Mutating a nanobody against a bacterial glutaredoxin

The starting design is a nanobody modelled against glutaredoxin, a small bacterial redox protein.

Target: MTVKVYSTKTCPWCVKVKEYLDSLHVAFDEVDVSADREAAMELVKKTKQMGVPVTQIEDRFIVGYDPGSLETCLREAGLL

Starting design: QVQLVESGGGSAQPGGSLRLSCAVSGSDFRVIAAGWFRQAPGKQRELVARINRRDGRTNYADSVKGRFTISRDNGWNTVYLQSNSLKPEDSAVYYCNVIADLLGLHLVREYWGQGTQVTVSS

Modelled complex:
Amino acid sequence: MTVKVYSTKTCPWCVKVKEYLDSLHVAFDEVDVSADREAAMELVKKTKQMGVPVTQIEDRFIVGYDPGSLETCLREAGLL
Amino acid sequence: QVQLVESGGGSAQPGGSLRLSCAVSGSDFRVIAAGWFRQAPGKQRELVARINRRDGRTNYADSVKGRFTISRDNGWNTVYLQSNSLKPEDSAVYYCNVIADLLGLHLVREYWGQGTQVTVSS
Repeated sequence: MTVKVYSTKTCPWCVKVKEYLDSLHVAFDEVDVSADREAAMELVKKTKQMGVPVTQIEDRFIVGYDPGSLETCLREAGLL
Repeated sequence: QVQLVESGGGSAQPGGSLRLSCAVSGSDFRVIAAGWFRQAPGKQRELVARINRRDGRTNYADSVKGRFTISRDNGWNTVYLQSNSLKPEDSAVYYCNVIADLLGLHLVREYWGQGTQVTVSS
């Protein structure tokens, strides 16, 4: 998969991101940063912060619920 | 950091035209999409027009199709909205919007201008 969503189990905005991607019929992997230390470290390295949701599309990271950036990056990656 | 400053707003009569401009400034970024949104009193902010850098495709709200045209300069330092055949219902604050790659960070962010008022008399 070229799309990953960094999330935790109790994250309402993570649900919003996943619902948005589902509405676009975009497949994604979920990464639970509370259960995966390496993923949490990668998140901090790439985004300079520890919050979720973060969506990775190829080598781009989008912090938070940001449909405009998500759609743009998905189109650039050929997934829309 | 990216900063957006809109200009070209003001008053128009029905059937008139306005050209909105959005100056894009800052360092260490590359614009990948730009757009215009608007918000009238008591309404939600709505997309008016968007243009994508990769393929140049544009998208317009149904309410402005055929009347409004989004464009930009070659360097993406200025984004424009040519607003023709204006109607009273086009009255709103218009916001410039940019989606940018932040060079060196693998991060994409959305940026907004402060807005410029467009008022079309009834």

Numbering runs sequentially along each chain, not by an antibody scheme. Nothing is measured in a lab: the structures are computed, and each outcome is a model's judgement of the interface.

The binder's CDR3 lies along a target strand, where H106 and V108 make backbone hydrogen bonds with the target's F61. CDR1 and CDR2 meet a neighbouring helix at the target's E71, T72 and E76. Each variant is compared with the reference, the best design so far, and mutations are always in the binder.

1. The first mutation is R to Y at position 109, a CDR3 residue that only grazes the target's S69. The variant ranks worse, and the model cannot place it reliably. So slight an original contact does not explain the loss.

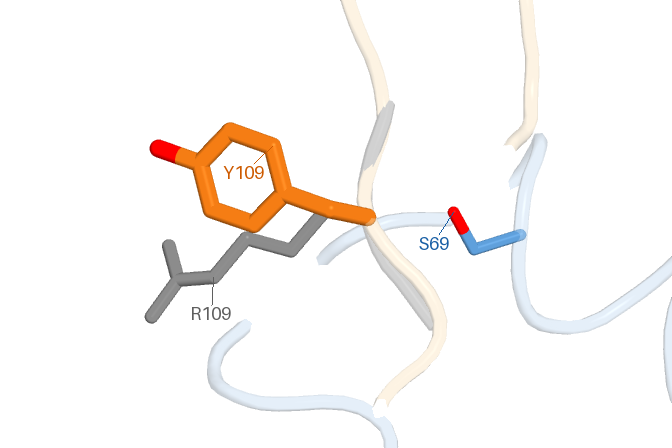
R to Y at position 109 near the target's S69, laid onto the reference pose, with the old side chain gray, the new one orange and target residues blue. Dashes in these pictures mark polar contacts in a single prediction; a bond that most other predictions lack is treated as absent in the text.

2. Two mutations come together: I to L at position 32 in CDR1, and E to S at position 110 in CDR3. I32 rests on the target's T72, while E110 sits near the target's D66, also negative. The predicted gain is large, and both are carried forward. L32 still rests on T72, and S110 makes hydrogen bonds involving backbone with the target's D66 and S69. The binder's R50 gains a hydrogen bond to T72, while its H106 stops packing against the target's K46 and F61. Relief of charge repulsion is a plausible cause, but neither mutation is tested alone.

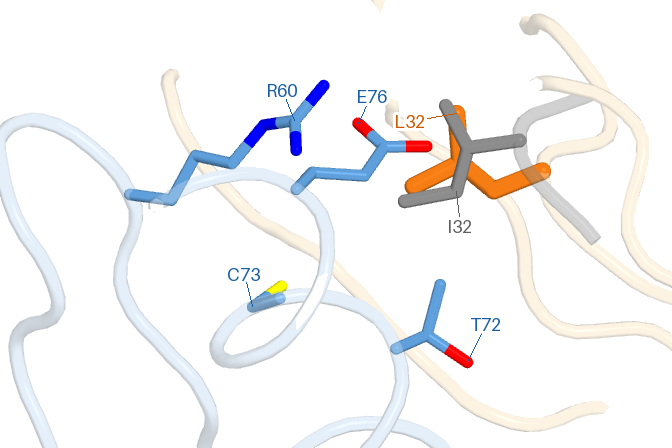
I to L at position 32, with the target's R60, T72, C73 and E76.

3. Next come R to Y at position 50 in CDR2 and D to F at position 101 in CDR3. R50 hydrogen-bonds to the target's T72 and G68 backbone, and D101 forms a salt bridge with the target's R60. This variant is far less likely to bind, by the model, and has no dependable placement. Aromatic rings probably substitute poorly for these charged contacts, though either mutation could be responsible.

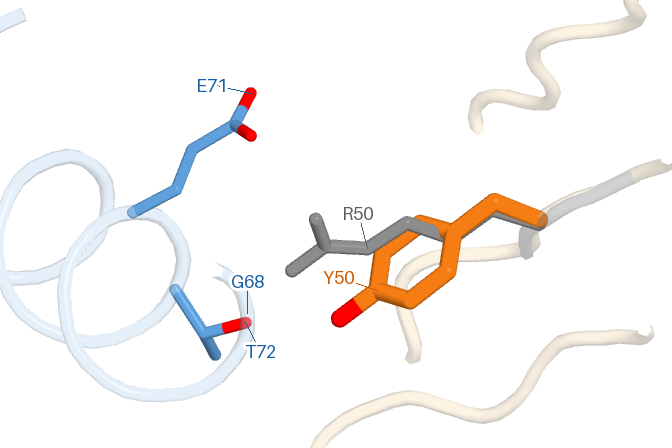
R to Y at position 50, laid onto the reference pose, with the target's G68, E71 and T72.

4. The mutation L to Y at position 107 changes a CDR3 side chain nestled against the target's T47 and F61. It ranks far worse, and the model settles on no binding mode. Tyrosine's rigid ring and hydroxyl may not fit a space that suits leucine.

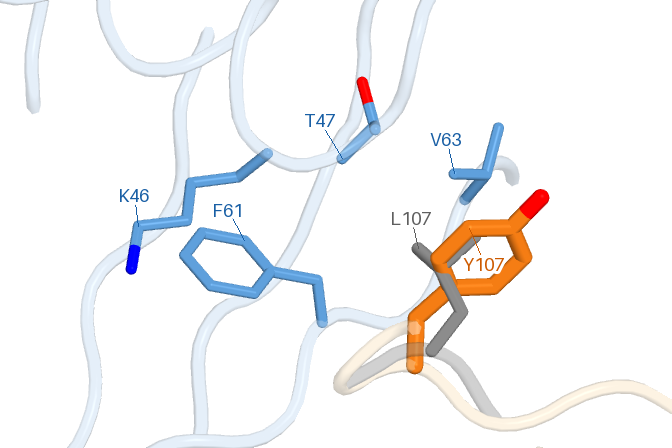
L to Y at position 107, with the target's K46, T47, F61 and V63.

5. With D to G at position 101, the residue that pairs with the target's R60 is changed alone. A much weaker binder is expected. G101 hardly reaches R60, and new packing by the binder's L105 on the target's K48, and by H106 on the target's K46 and F61, does not compensate. The salt bridge seems important, although glycine may also loosen the loop.

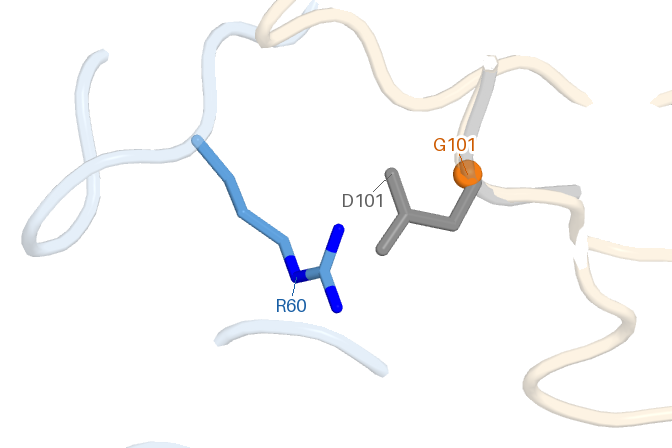
D to G at position 101, with the target's R60.

6. This variant combines R to L at position 50 with L to M at position 107. R50 hydrogen-bonds to the target's G68 and T72, and L107 leans on the target's T47 and F61. The result is a large predicted loss, with the docking left uncertain. Leucine cannot make arginine's side-chain hydrogen bonds, and flexible methionine may pack less snugly, but the two effects cannot be separated.

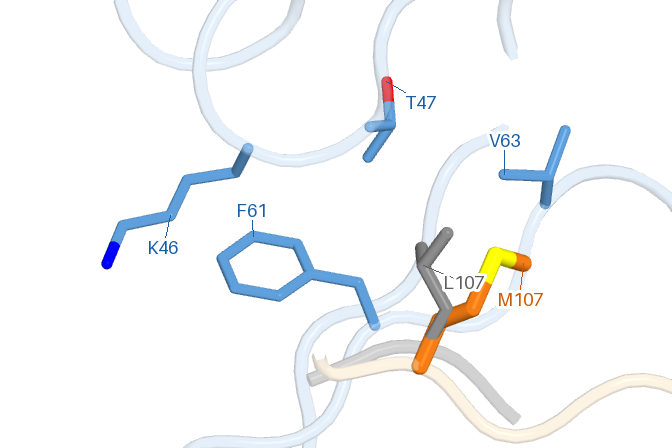
L to M at position 107, laid onto the reference pose, with the target's K46, T47, F61 and V63.

7. In CDR3, I to F at position 99 replaces a residue lying against the target's G68, S69 and T72. The variant ranks better and becomes the reference. The binder shifts, and F99 packs against the target's D66 and S69. The binder's L32 moves from T72 to S69, and its R30 gains a salt bridge with the target's E76 while approaching the positive R60. Hydrogen bonds from the binder's R50 to T72 and R54 to the E76 backbone disappear. The broad ring may cover this surface better, though the gain could come from the whole rearrangement.

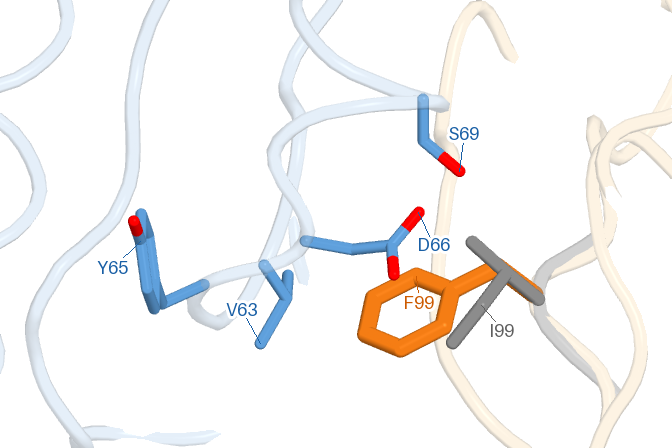
I to F at position 99, with the old binder laid onto the new pose and the target's V63, Y65, D66 and S69.

8. The next pair is R to I at position 57 in CDR2 and G to T at position 104 in CDR3. R57 just brushes the target's E71, and G104 has no consistent contact. Binding becomes far less likely, by the model, which finds no convincing arrangement. The contacts do not explain this; the loop may need glycine's flexibility, or the arginine's charge may help from a distance.

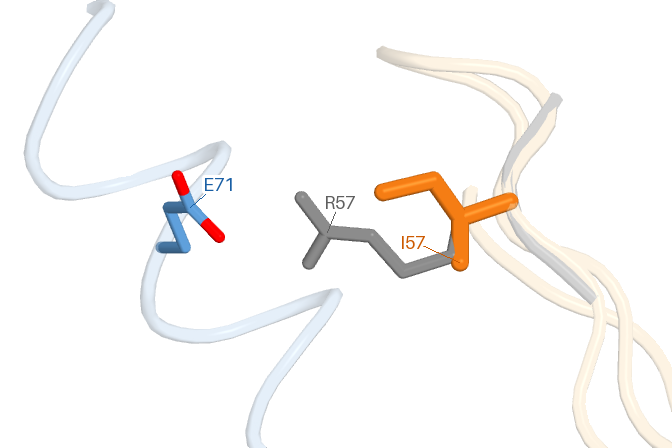
R to I at position 57, laid onto the reference pose, with the target's E71.

9. The mutation V to L at position 108 falls where CDR3 pairs with the target strand. V108 packs against the target's R60 and I62 and makes backbone hydrogen bonds with F61 and V63. The predicted loss is large, and no reliable complex emerges. Valine's short, beta-branched side chain favors a strand, and the longer leucine may crowd the pairing.

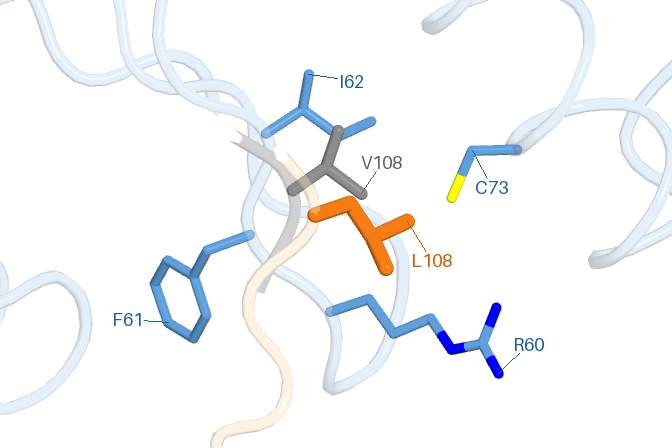
V to L at position 108, with the target's R60, F61, I62 and C73.

10. Nearby in CDR3 is H to R at position 106. H106 touches and hydrogen-bonds to the target's D59, and its backbone pairs with the target's F61. The variant ranks about the same, so the reference stays. R106 keeps the backbone bond and forms a salt bridge with D59, but also lies against the target's positive R60. Attraction and repulsion may cancel.

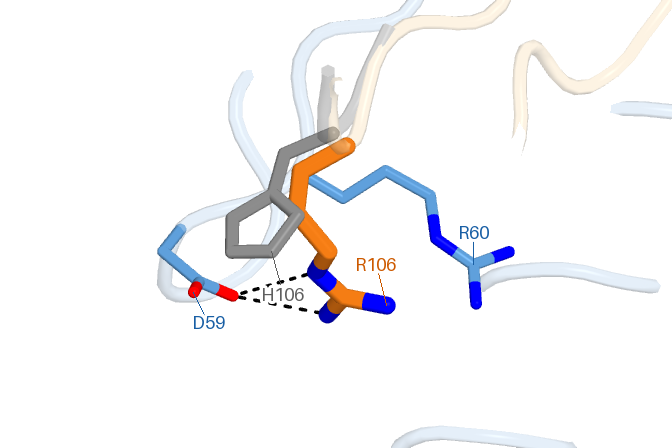
H to R at position 106, with the target's D59 and R60.

11. Here L to E at position 107 accompanies R to Y at position 109. L107 sits on the target's T47 and F61, and R109 now rests on the target's V63. The pair ranks far worse, with no trustworthy placement. A charge against F61 is probably costly, but tyrosine at 109 also hurt alone in the starting design, so both may contribute.

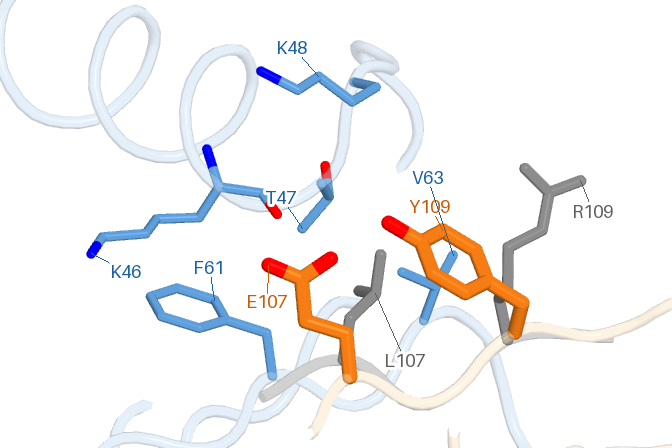
L to E at position 107 and R to Y at position 109, laid onto the reference pose, with the target's K46, T47, K48, F61 and V63.

12. In CDR2, R to N at position 54 alters a residue that forms a salt bridge with the target's E71 and lies along T72 and the like-charged R75. The model expects a far weaker binder and cannot position it with confidence. Short, neutral asparagine presumably gives up the bridge and packing, which outweighs any relief from R75.

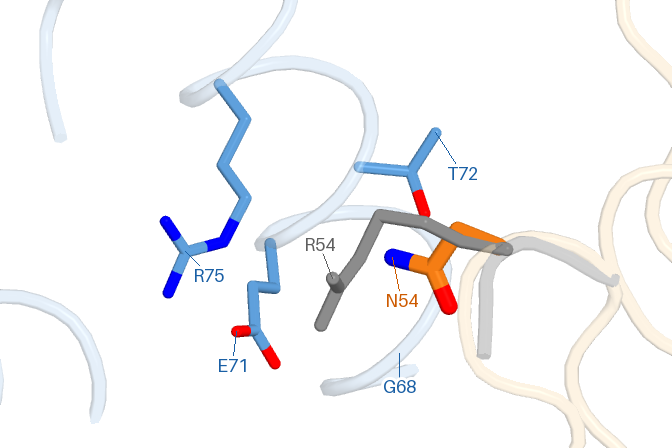
R to N at position 54, laid onto the reference pose, with the target's G68, E71, T72 and R75.

13. The mutation L to Y at position 107 returns, now in the reference carrying F99, where L107 still contacts the target's T47 and F61. Again the predicted loss is large and the binding mode unresolved. The shifted pose apparently accommodates tyrosine no better.

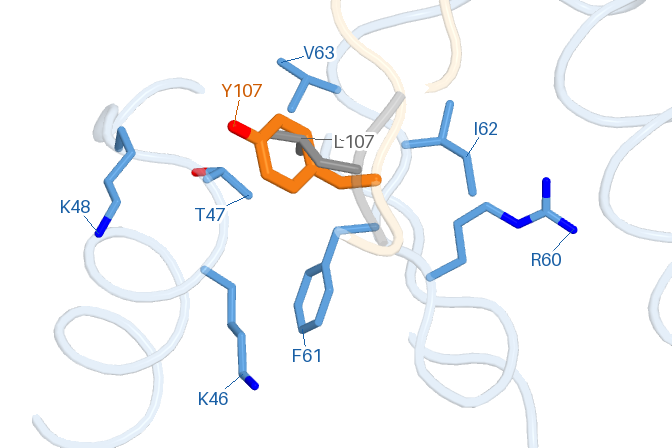
L to Y at position 107, laid onto the reference pose, with target residues including T47, F61 and V63.

14. With L to F at position 107, a ring without a hydroxyl replaces the leucine against the target's T47 and F61. It ranks far worse and yields no dependable complex. Tyrosine's hydroxyl is therefore unlikely to be the whole problem; the site seems to prefer leucine's size and shape.

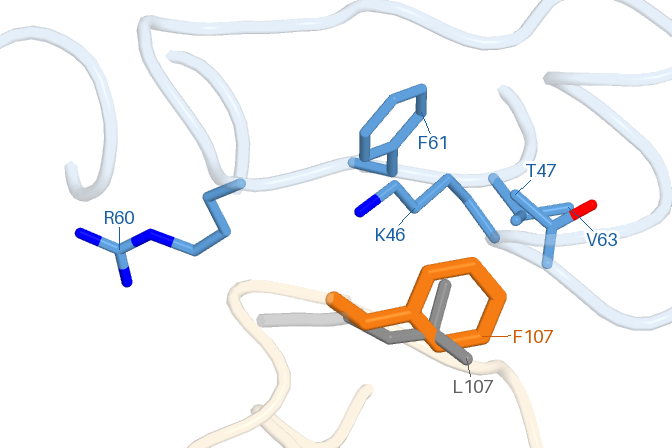
L to F at position 107, laid onto the reference pose, with the target's K46, T47, R60, F61 and V63.

15. In CDR1, R to N at position 30 changes an arginine that pairs with the target's E76 while sitting near the target's R60. This variant is much less likely to bind, by the model. N30 keeps no lasting contact, suggesting that the salt bridge is worth more than the nearby repulsion costs.

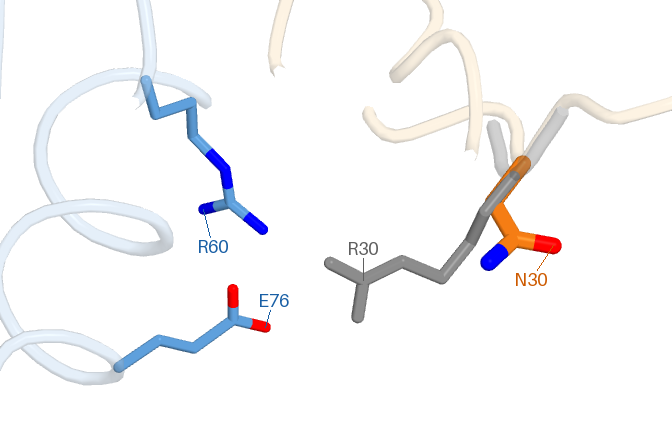
R to N at position 30, with the target's R60 and E76.

16. Two mutations preserve charge: R to K at position 50 and D to E at position 101. R50 now forms a salt bridge with the target's D66, and D101 forms one with the target's R60, close to the negative E76. The outcome is a large predicted loss. The binder shifts: K50 bonds to the target's E71 and T72, while E101 keeps the R60 bridge. The binder's L32 trades S69 for R60 and T72, and its R54 packs against E76. The bridges from the binder's R30 to E76 and R54 to E71 vanish. Side-chain geometry seems to matter beyond charge, though neither mutation is isolated.

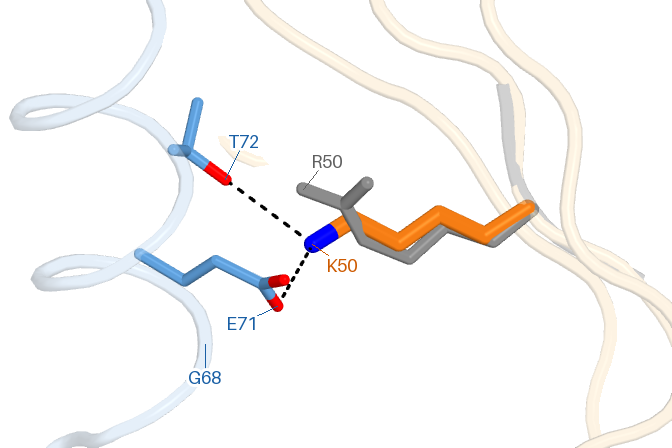
R to K at position 50, with the old binder laid onto the new pose and the target's G68, E71 and T72.

The best design is variant 7, carrying L32, F99 and S110. It ranks far better than the start, and its interface is predicted with confidence.

Final design: QVQLVESGGGSAQPGGSLRLSCAVSGSDFRVLAAGWFRQAPGKQRELVARINRRDGRTNYADSVKGRFTISRDNGWNTVYLQSNSLKPEDSAVYYCNVFADLLGLHLVRSYWGQGTQVTVSS

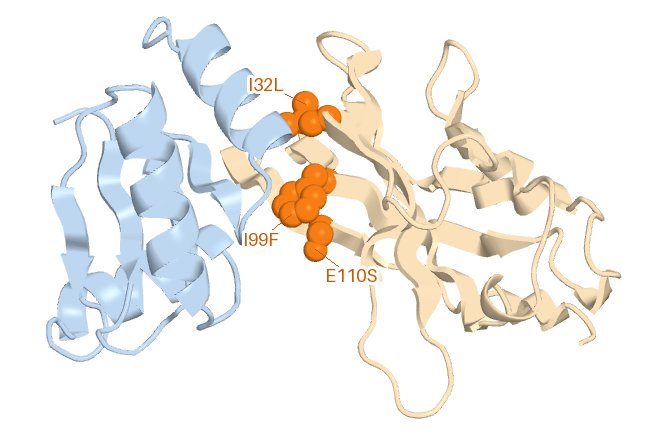
The final complex, with the target pale blue, the binder pale orange and side chains that differ from the start as orange spheres.

The predictions favor a binder whose CDR3 pairs with the target strand at F61 and V63, using compact valine at 108 and leucine at 107 against the target's T47 and F61. Phenylalanine at 99 suits the target's D66 and S69, and position 106 accepts histidine or arginine. Around this core, they favor salt bridges from the binder's R30, R54 and D101 to the target's E76, E71 and R60. The binder's R50 adds one with D66, although it is never mutated alone. L32 and S110 are favored as a pair, possibly because serine removes a negative charge near D66.

By the model, the changes to avoid are aromatic rings at 107, leucine at 108, tyrosine at 109 and small neutral replacements at 30, 54 or 101. Even swaps that keep charge, made together at 50 and 101, are predicted to unsettle the interface.